User: What is the target, and where does the binder sit on it?

Target sequence: MAAAQTCDLPDTSTEPDADEVDFDPTLLALTVEEAARRLSVGRTTMYALIRAGAVRTVPIGRLRRVPVQALSDYLADRMQSNSQSAVA

Starting binder: GEGDDESDAAKARRRALMSPREKLKQDLRLFKRQLRITEDDRRRLQRYARRVRKKARFSARARRRYREALAMLRRLARSLRRIIRMLKRLIAA

A model of the two together, with the target as the first chain:
Amino acid sequence: MAAAQTCDLPDTSTEPDADEVDFDPTLLALTVEEAARRLSVGRTTMYALIRAGAVRTVPIGRLRRVPVQALSDYLADRMQSNSQSAVA
Amino acid sequence: GEGDDESDAAKARRRALMSPREKLKQDLRLFKRQLRITEDDRRRLQRYARRVRKKARFSARARRRYREALAMLRRLARSLRRIIRMLKRLIAA
Repeated sequence: MAAAQTCDLPDTSTEPDADEVDFDPTLLALTVEEAARRLSVGRTTMYALIRAGAVRTVPIGRLRRVPVQALSDYLADRMQSNSQSAVA
Repeated sequence: GEGDDESDAAKARRRALMSPREKLKQDLRLFKRQLRITEDDRRRLQRYARRVRKKARFSARARRRYREALAMLRRLARSLRRIIRMLKRLIAA
């Protein structure tokens, strides 16, 4: 029999890379219905925006989700367009 | 009704019949709603960060991404506030 196990391992906090915590994608990734509600558009319009590439999605499981950044980018572009119309 | 959502085409037709002042008020409501949603996103982000800190430490990458998300939400809120201010002035004129 080998000697007793004297593995007093270093602090287990030495594994930060395996625990690289990015944002939870579901927290910042909305359902299509929630995204449509935020934009005050119907479901059909929301899917048309996604199909046109105006609003990006990511697959999470079997569902398409809309990242909050995608909504923010869409709104910023729309506000820039709207501002130009108001001046003209 | 039957829980039908008014189509966006029907909303556009109704809007076309609105007075300019009614259109401005509708737009004001929409942008105020967007600002409220943006503030709610900020609260959700802060709550998420608080929960993560209880269980784990943010990596430098996660912390940077958190700060970038907050900065983007702040920039969006600034743009929304500017548009809301403009709409209020147009309605008052």

Advisor: The target is a Streptomyces helix-turn-helix domain-containing protein. Its site spans a loop around Phe23, a helix bearing Arg38 and a helical face including Ser72 and Met79. The 93-residue minibinder engages these mainly through its helices 2 and 3. All structures and effects on binding described here come from computation, not from experiment.

User: What do the binder edits Arg57Tyr, in a loop, and Leu76Val, in helix 3, do?

Advisor: They are computed to be strongly unfavorable against the starting design, our reference. Binder Arg57 has no steady contact, while Leu76 rests against target Ser72. Valine suits helices less well than leucine, but the variant has no reliable pose to show the cause.

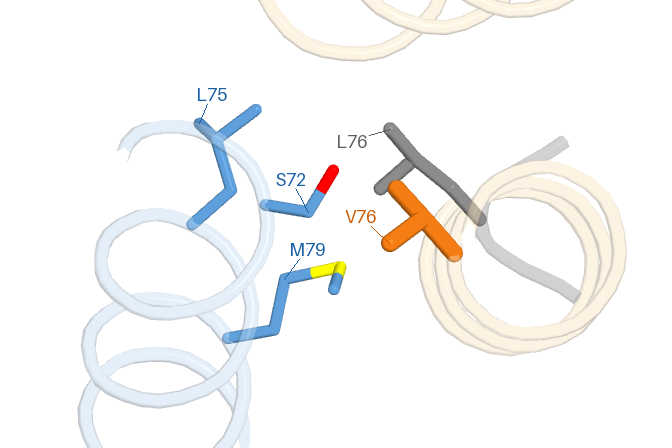
Leu76Val, with the old side chain gray, the new one orange, and target Ser72, Leu75 and Met79 blue. Only one of the repeated predictions is pictured each time, with dashes for its possible hydrogen bonds; some don't hold up in repeat predictions, and the text doesn't count them.

User: How about Phe31Met with Arg44Asp, both in helix 2?

Advisor: This pair is computed to be highly unfavorable. In the reference, binder Phe31 lies against target Met79, and binder Arg44 sits near the like-charged target Arg38. Reversing that charge looks attractive, yet the binder can no longer be placed confidently.

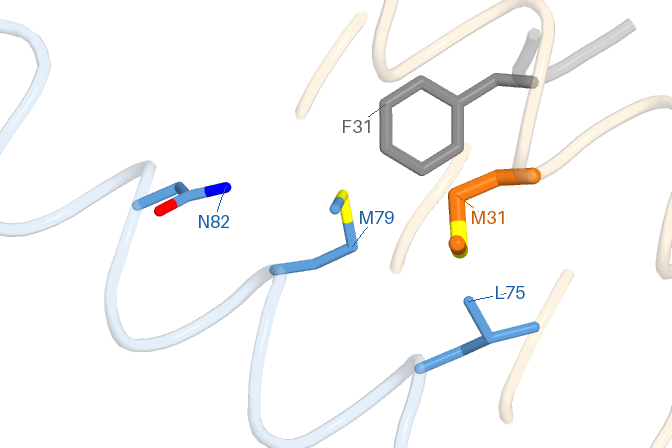
Phe31Met beside target Leu75, Met79 and Asn82.

User: And Asp41Ser in helix 2 with Ser79Ala in helix 3?

Advisor: The result is computed to be very unfavorable, with an uncertain pose. Binder Asp41 forms a salt bridge with target Arg38, and binder Ser79 meets target Met79. Neutral serine cannot replace that bridge, a plausible cause.

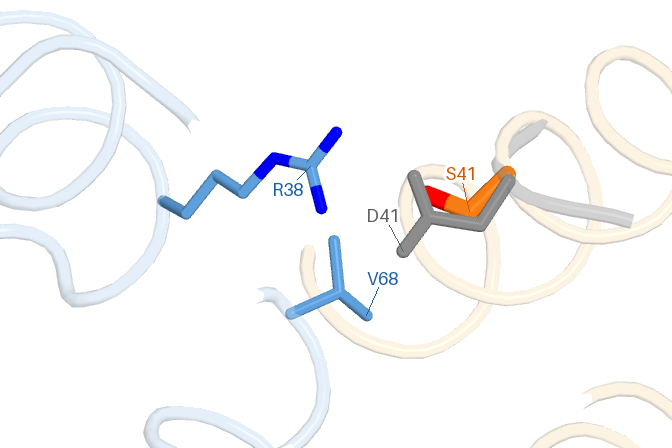
Asp41Ser laid onto the reference pose, near target Arg38 and Val68.

User: What about Leu30Gln and Asp41Tyr in helix 2?

Advisor: They too are computed to be strongly unfavorable. Binder Leu30 only grazes target Ser40, so suspicion falls on trading the charged Asp41 for a bulky ring. No dependable pose confirms this.

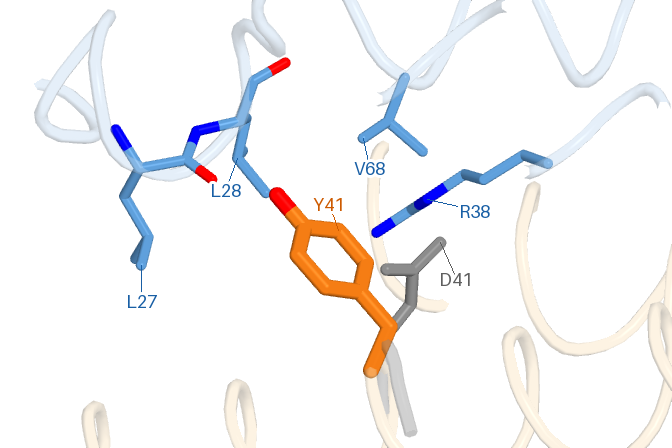
Asp41Tyr laid onto the reference pose, among target Leu27, Leu28, Arg38 and Val68.

User: What happens with Leu30Lys and Leu76Gly?

Advisor: The variant is computed to be about neutral, so the reference stays. Neither new residue holds a steady contact. Binder Leu76's packing against target Ser72 therefore seems dispensable here, and lost packing alone hardly explains the valine variant.

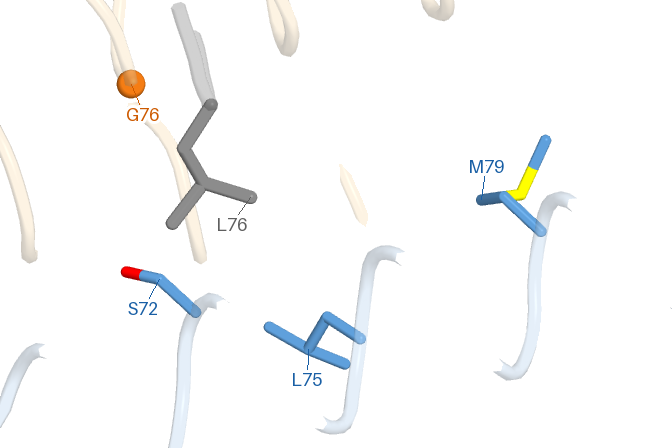
Leu76Gly opposite target Ser72, Leu75 and Met79.

User: And Arg33His in helix 2 with Leu73Phe in helix 3?

Advisor: Predicted binding is essentially unchanged, and neither edit is kept. Binder Phe73 packs against target Leu28 and Val68, where leucine only brushes Val68, while His33 loses arginine's faint contact with target Arg37 and Ser40. The effects may cancel, or both may be small.

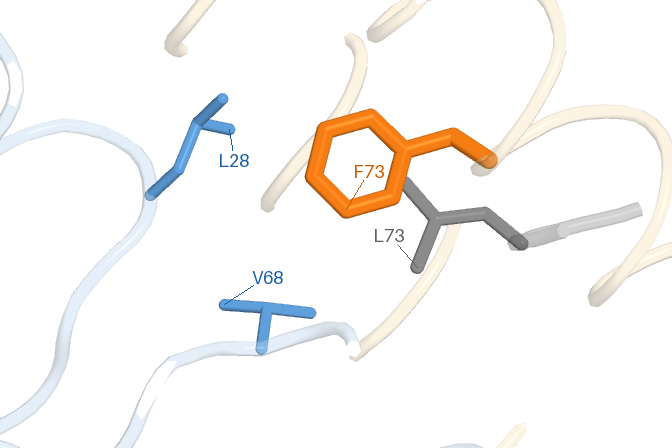
Leu73Phe with target Leu28 and Val68.

User: How do Arg65Tyr and Ser79Tyr in helix 3 fare?

Advisor: Together they are computed to be highly unfavorable. The original residues lie against target Phe23 and Met79, respectively. The rings might crowd these spots, but without a trustworthy pose that is conjecture.

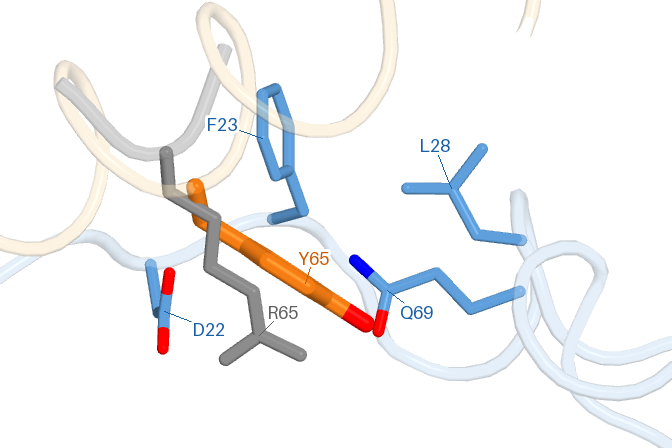
Arg65Tyr overlaid on the reference pose, near target Asp22, Phe23, Leu28 and Gln69.

User: What of Asp41His with Leu76Ile?

Advisor: It is computed to be unfavorable by a wide margin, and the pose is unresolved. Histidine lacks the negative charge that pairs with target Arg38, though placing a beta-branched isoleucine opposite target Ser72 could also contribute.

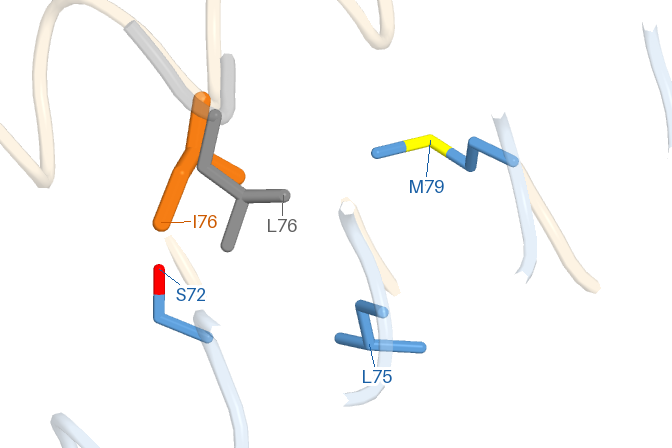
Leu76Ile overlaid on the reference pose, facing target Ser72, Leu75 and Met79.

User: And Arg44Glu with Arg65Gln?

Advisor: These edits are computed to be very unfavorable, leaving no reliable pose. In the reference, binder Arg65 leans on target Phe23, and Arg44 lies near target Arg38. An acid at binder position 44 again accompanies a large loss, suggesting that the neighboring like charges are a poor guide.

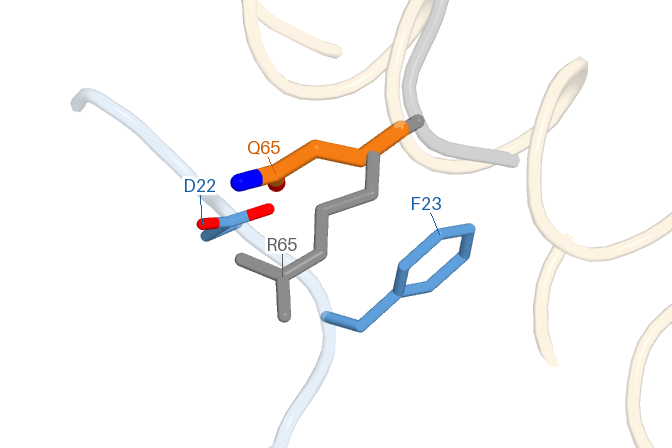
Arg65Gln laid onto the reference pose, beside target Asp22 and Phe23.

User: What does the loop edit Ala56Ile do alongside Leu73Tyr?

Advisor: The combination is computed to be strongly unfavorable. The original residues merely skim target Asp19 and Val68, respectively. Since phenylalanine appears tolerated at binder position 73, tyrosine's hydroxyl or the bulkier loop residue may be responsible, but the pose is too uncertain to tell.

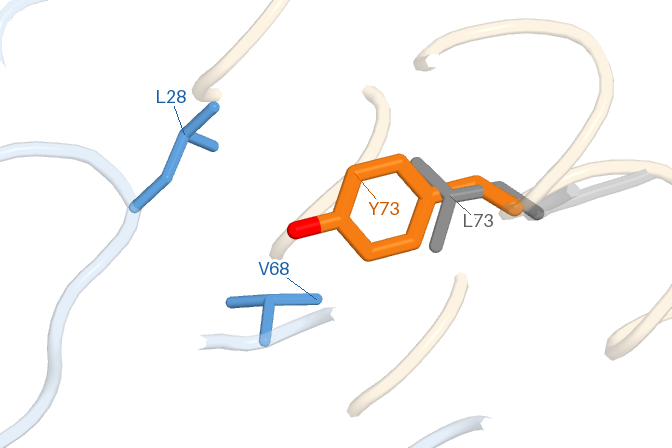
Leu73Tyr overlaid on the reference pose, with target Leu28 and Val68.

User: Suppose Asp41Tyr comes with Leu80Val in helix 3?

Advisor: That is computed to be highly unfavorable, with no convincing placement. It removes the acid facing target Arg38 and shortens a side chain touching target Met79. Every variant replacing binder Asp41 fares badly, although each carries another edit.

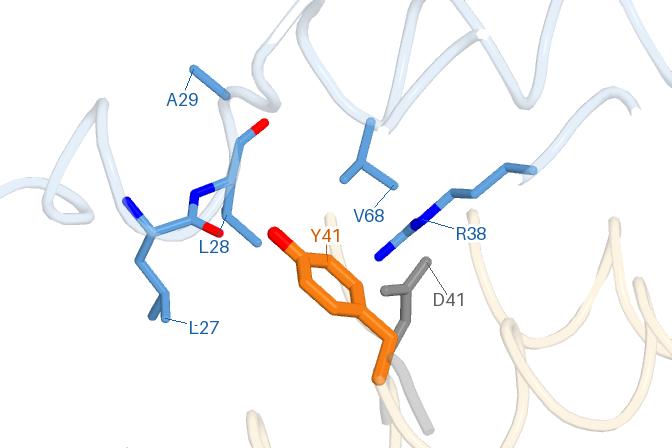
Asp41Tyr laid onto the reference pose, near target Leu27, Leu28, Ala29, Arg38 and Val68.

User: How about Phe31Tyr with Arg65Gln?

Advisor: This variant is computed to be strongly favorable and becomes the reference. Binder Tyr31 keeps the packing against target Met79 and adds a hydrogen bond to target Asn82, while Gln65 still meets target Phe23. Elsewhere, binder Arg33 gains packing against target Arg38. The added hydroxyl may help, but neither edit is tested alone. Gln65's presence here also points to Arg44Glu as the likelier problem in their earlier pairing.

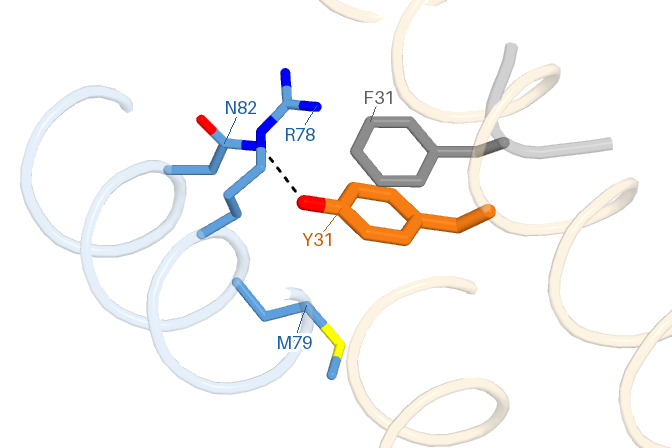
Phe31Tyr beside target Arg78, Met79 and Asn82.

User: What follows from Asp5Leu in a loop and Met72Ser in helix 3?

Advisor: Against the new reference, they are computed to be very unfavorable. Binder position 5 has no steady contact either way. Binder Met72 spans target Val68 and Gln69, whereas serine reaches only Gln69, so lost hydrophobic coverage is a likely factor. The binder's Tyr31 hydrogen bond and Arg33 packing also disappear.

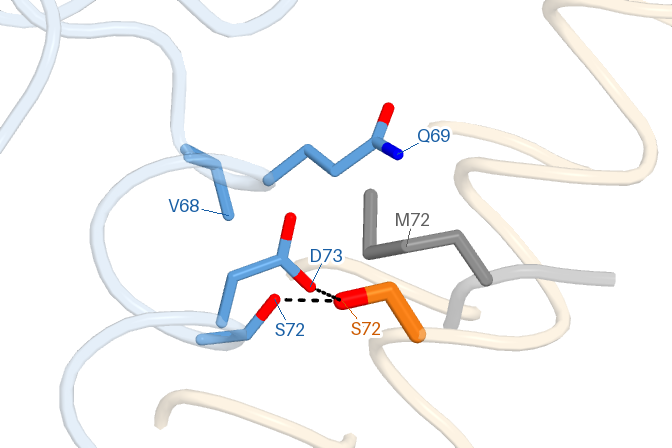
Met72Ser facing target Val68, Gln69, Ser72 and Asp73.

User: And Val52Ala in helix 2 with Tyr66Phe in helix 3?

Advisor: The pair is computed to be unfavorable. Binder Phe66 still lies against target Phe23, but Ala52 gives up a light touch on target Val21. Binder Arg33's packing against target Arg38 goes too, as does Arg44's hydrogen bond to the target Leu27 backbone, so the cost may be indirect.

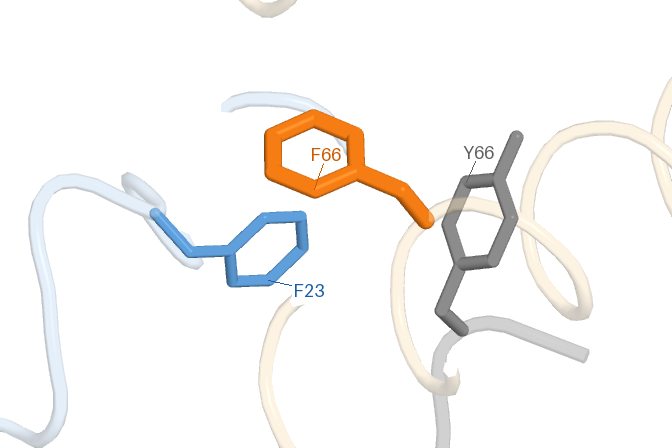
Tyr66Phe next to target Phe23.

User: What about Tyr31Ser with Ile83His in helix 3?

Advisor: They are computed to be favorable, and both enter the reference. Binder Ser31 loses tyrosine's contacts with target Met79 and Asn82, while His83 packs against target Met79 as isoleucine does. The contacts do not explain the gain, but the Asn82 hydrogen bond is evidently not required.

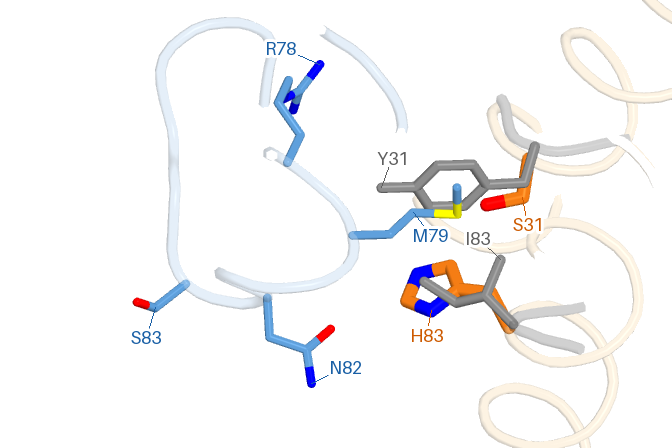
Ile83His and Tyr31Ser around target Arg78, Met79, Asn82 and Ser83.

User: How do Leu30Phe and Ser79Met compare?

Advisor: This variant is computed to be favorable and takes over as the reference. Where binder Leu30 grazes target Ser40, Phe30 nestles against target Leu39, Leu75 and Ala88. Binder Ser79 by now scarcely reaches target Met79, whereas methionine packs against both it and target Ala76. The larger nonpolar side chains probably bury more hydrophobic surface, though their contributions cannot be separated.

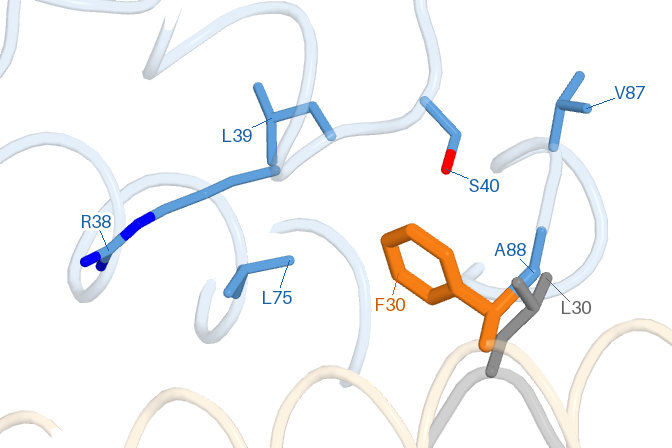
Leu30Phe among target Arg38, Leu39, Ser40, Leu75, Val87 and Ala88.

User: And Tyr48Arg in helix 2 with His83Phe?

Advisor: Those edits are computed to be unfavorable and are not kept. Binder Tyr48 covers target Phe23, Asp24 and Leu27 and hydrogen-bonds to the Asp24 backbone. Arginine retains the Leu27 contact and forms a salt bridge with Asp24, which may not repay the lost ring packing and hydrogen bond. Binder Phe83 still touches target Met79 but could share the blame.

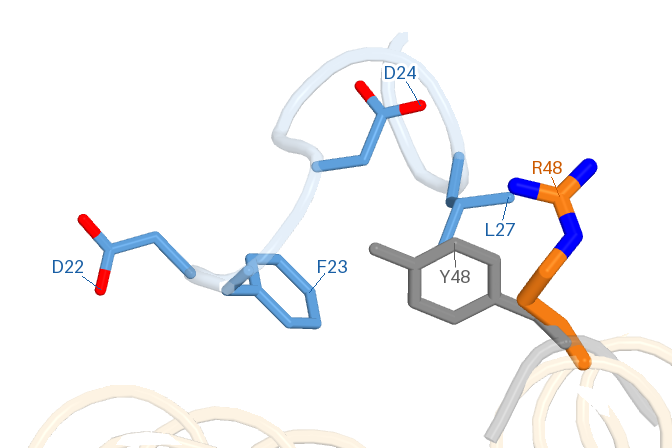
Tyr48Arg beside target Asp22, Phe23, Asp24 and Leu27.

User: Which design is best overall?

Advisor: The best carries Leu30Phe, Phe31Ser, Arg65Gln, Ser79Met and Ile83His. It is computed to be far more favorable than the start, with a confidently predicted interface.

Its sequence: GEGDDESDAAKARRRALMSPREKLKQDLRFSKRQLRITEDDRRRLQRYARRVRKKARFSARARRQYREALAMLRRLARMLRRHIRMLKRLIAA

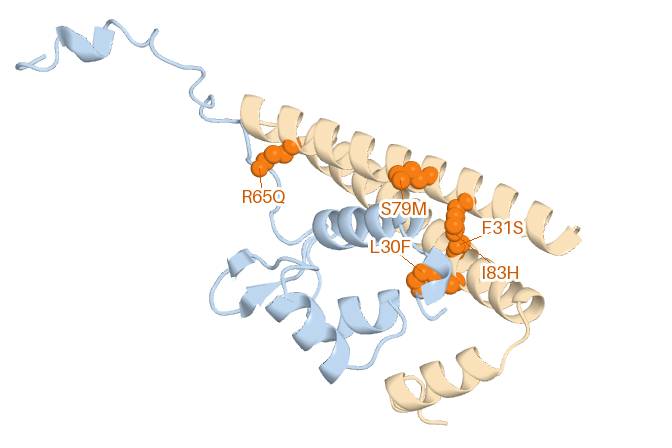
The final complex, with the target pale blue, the binder pale orange and side chains that differ from the start as orange spheres.

User: So what does this target want from a binder?

Advisor: The edits come in pairs, so preferences at single positions are inferences. Around target Arg38, the predictions favor an acidic Asp41 on the binder, with Ile37 packing alongside and Arg33 and Gln34 hydrogen-bonding to the target backbone. At the target's Phe23 loop, they favor the binder's aromatic Tyr48 and Tyr66 and accept Gln65.

Along the target's helical face, they favor substantial nonpolar side chains at binder Phe30, Met72 and Met79, with Leu80 and His83 also covering target Met79. Binder position 31 can be small, at least alongside His83.

They argue against replacing binder Asp41, making position 44 acidic, shrinking Met72 or trading Tyr48's ring for a charge.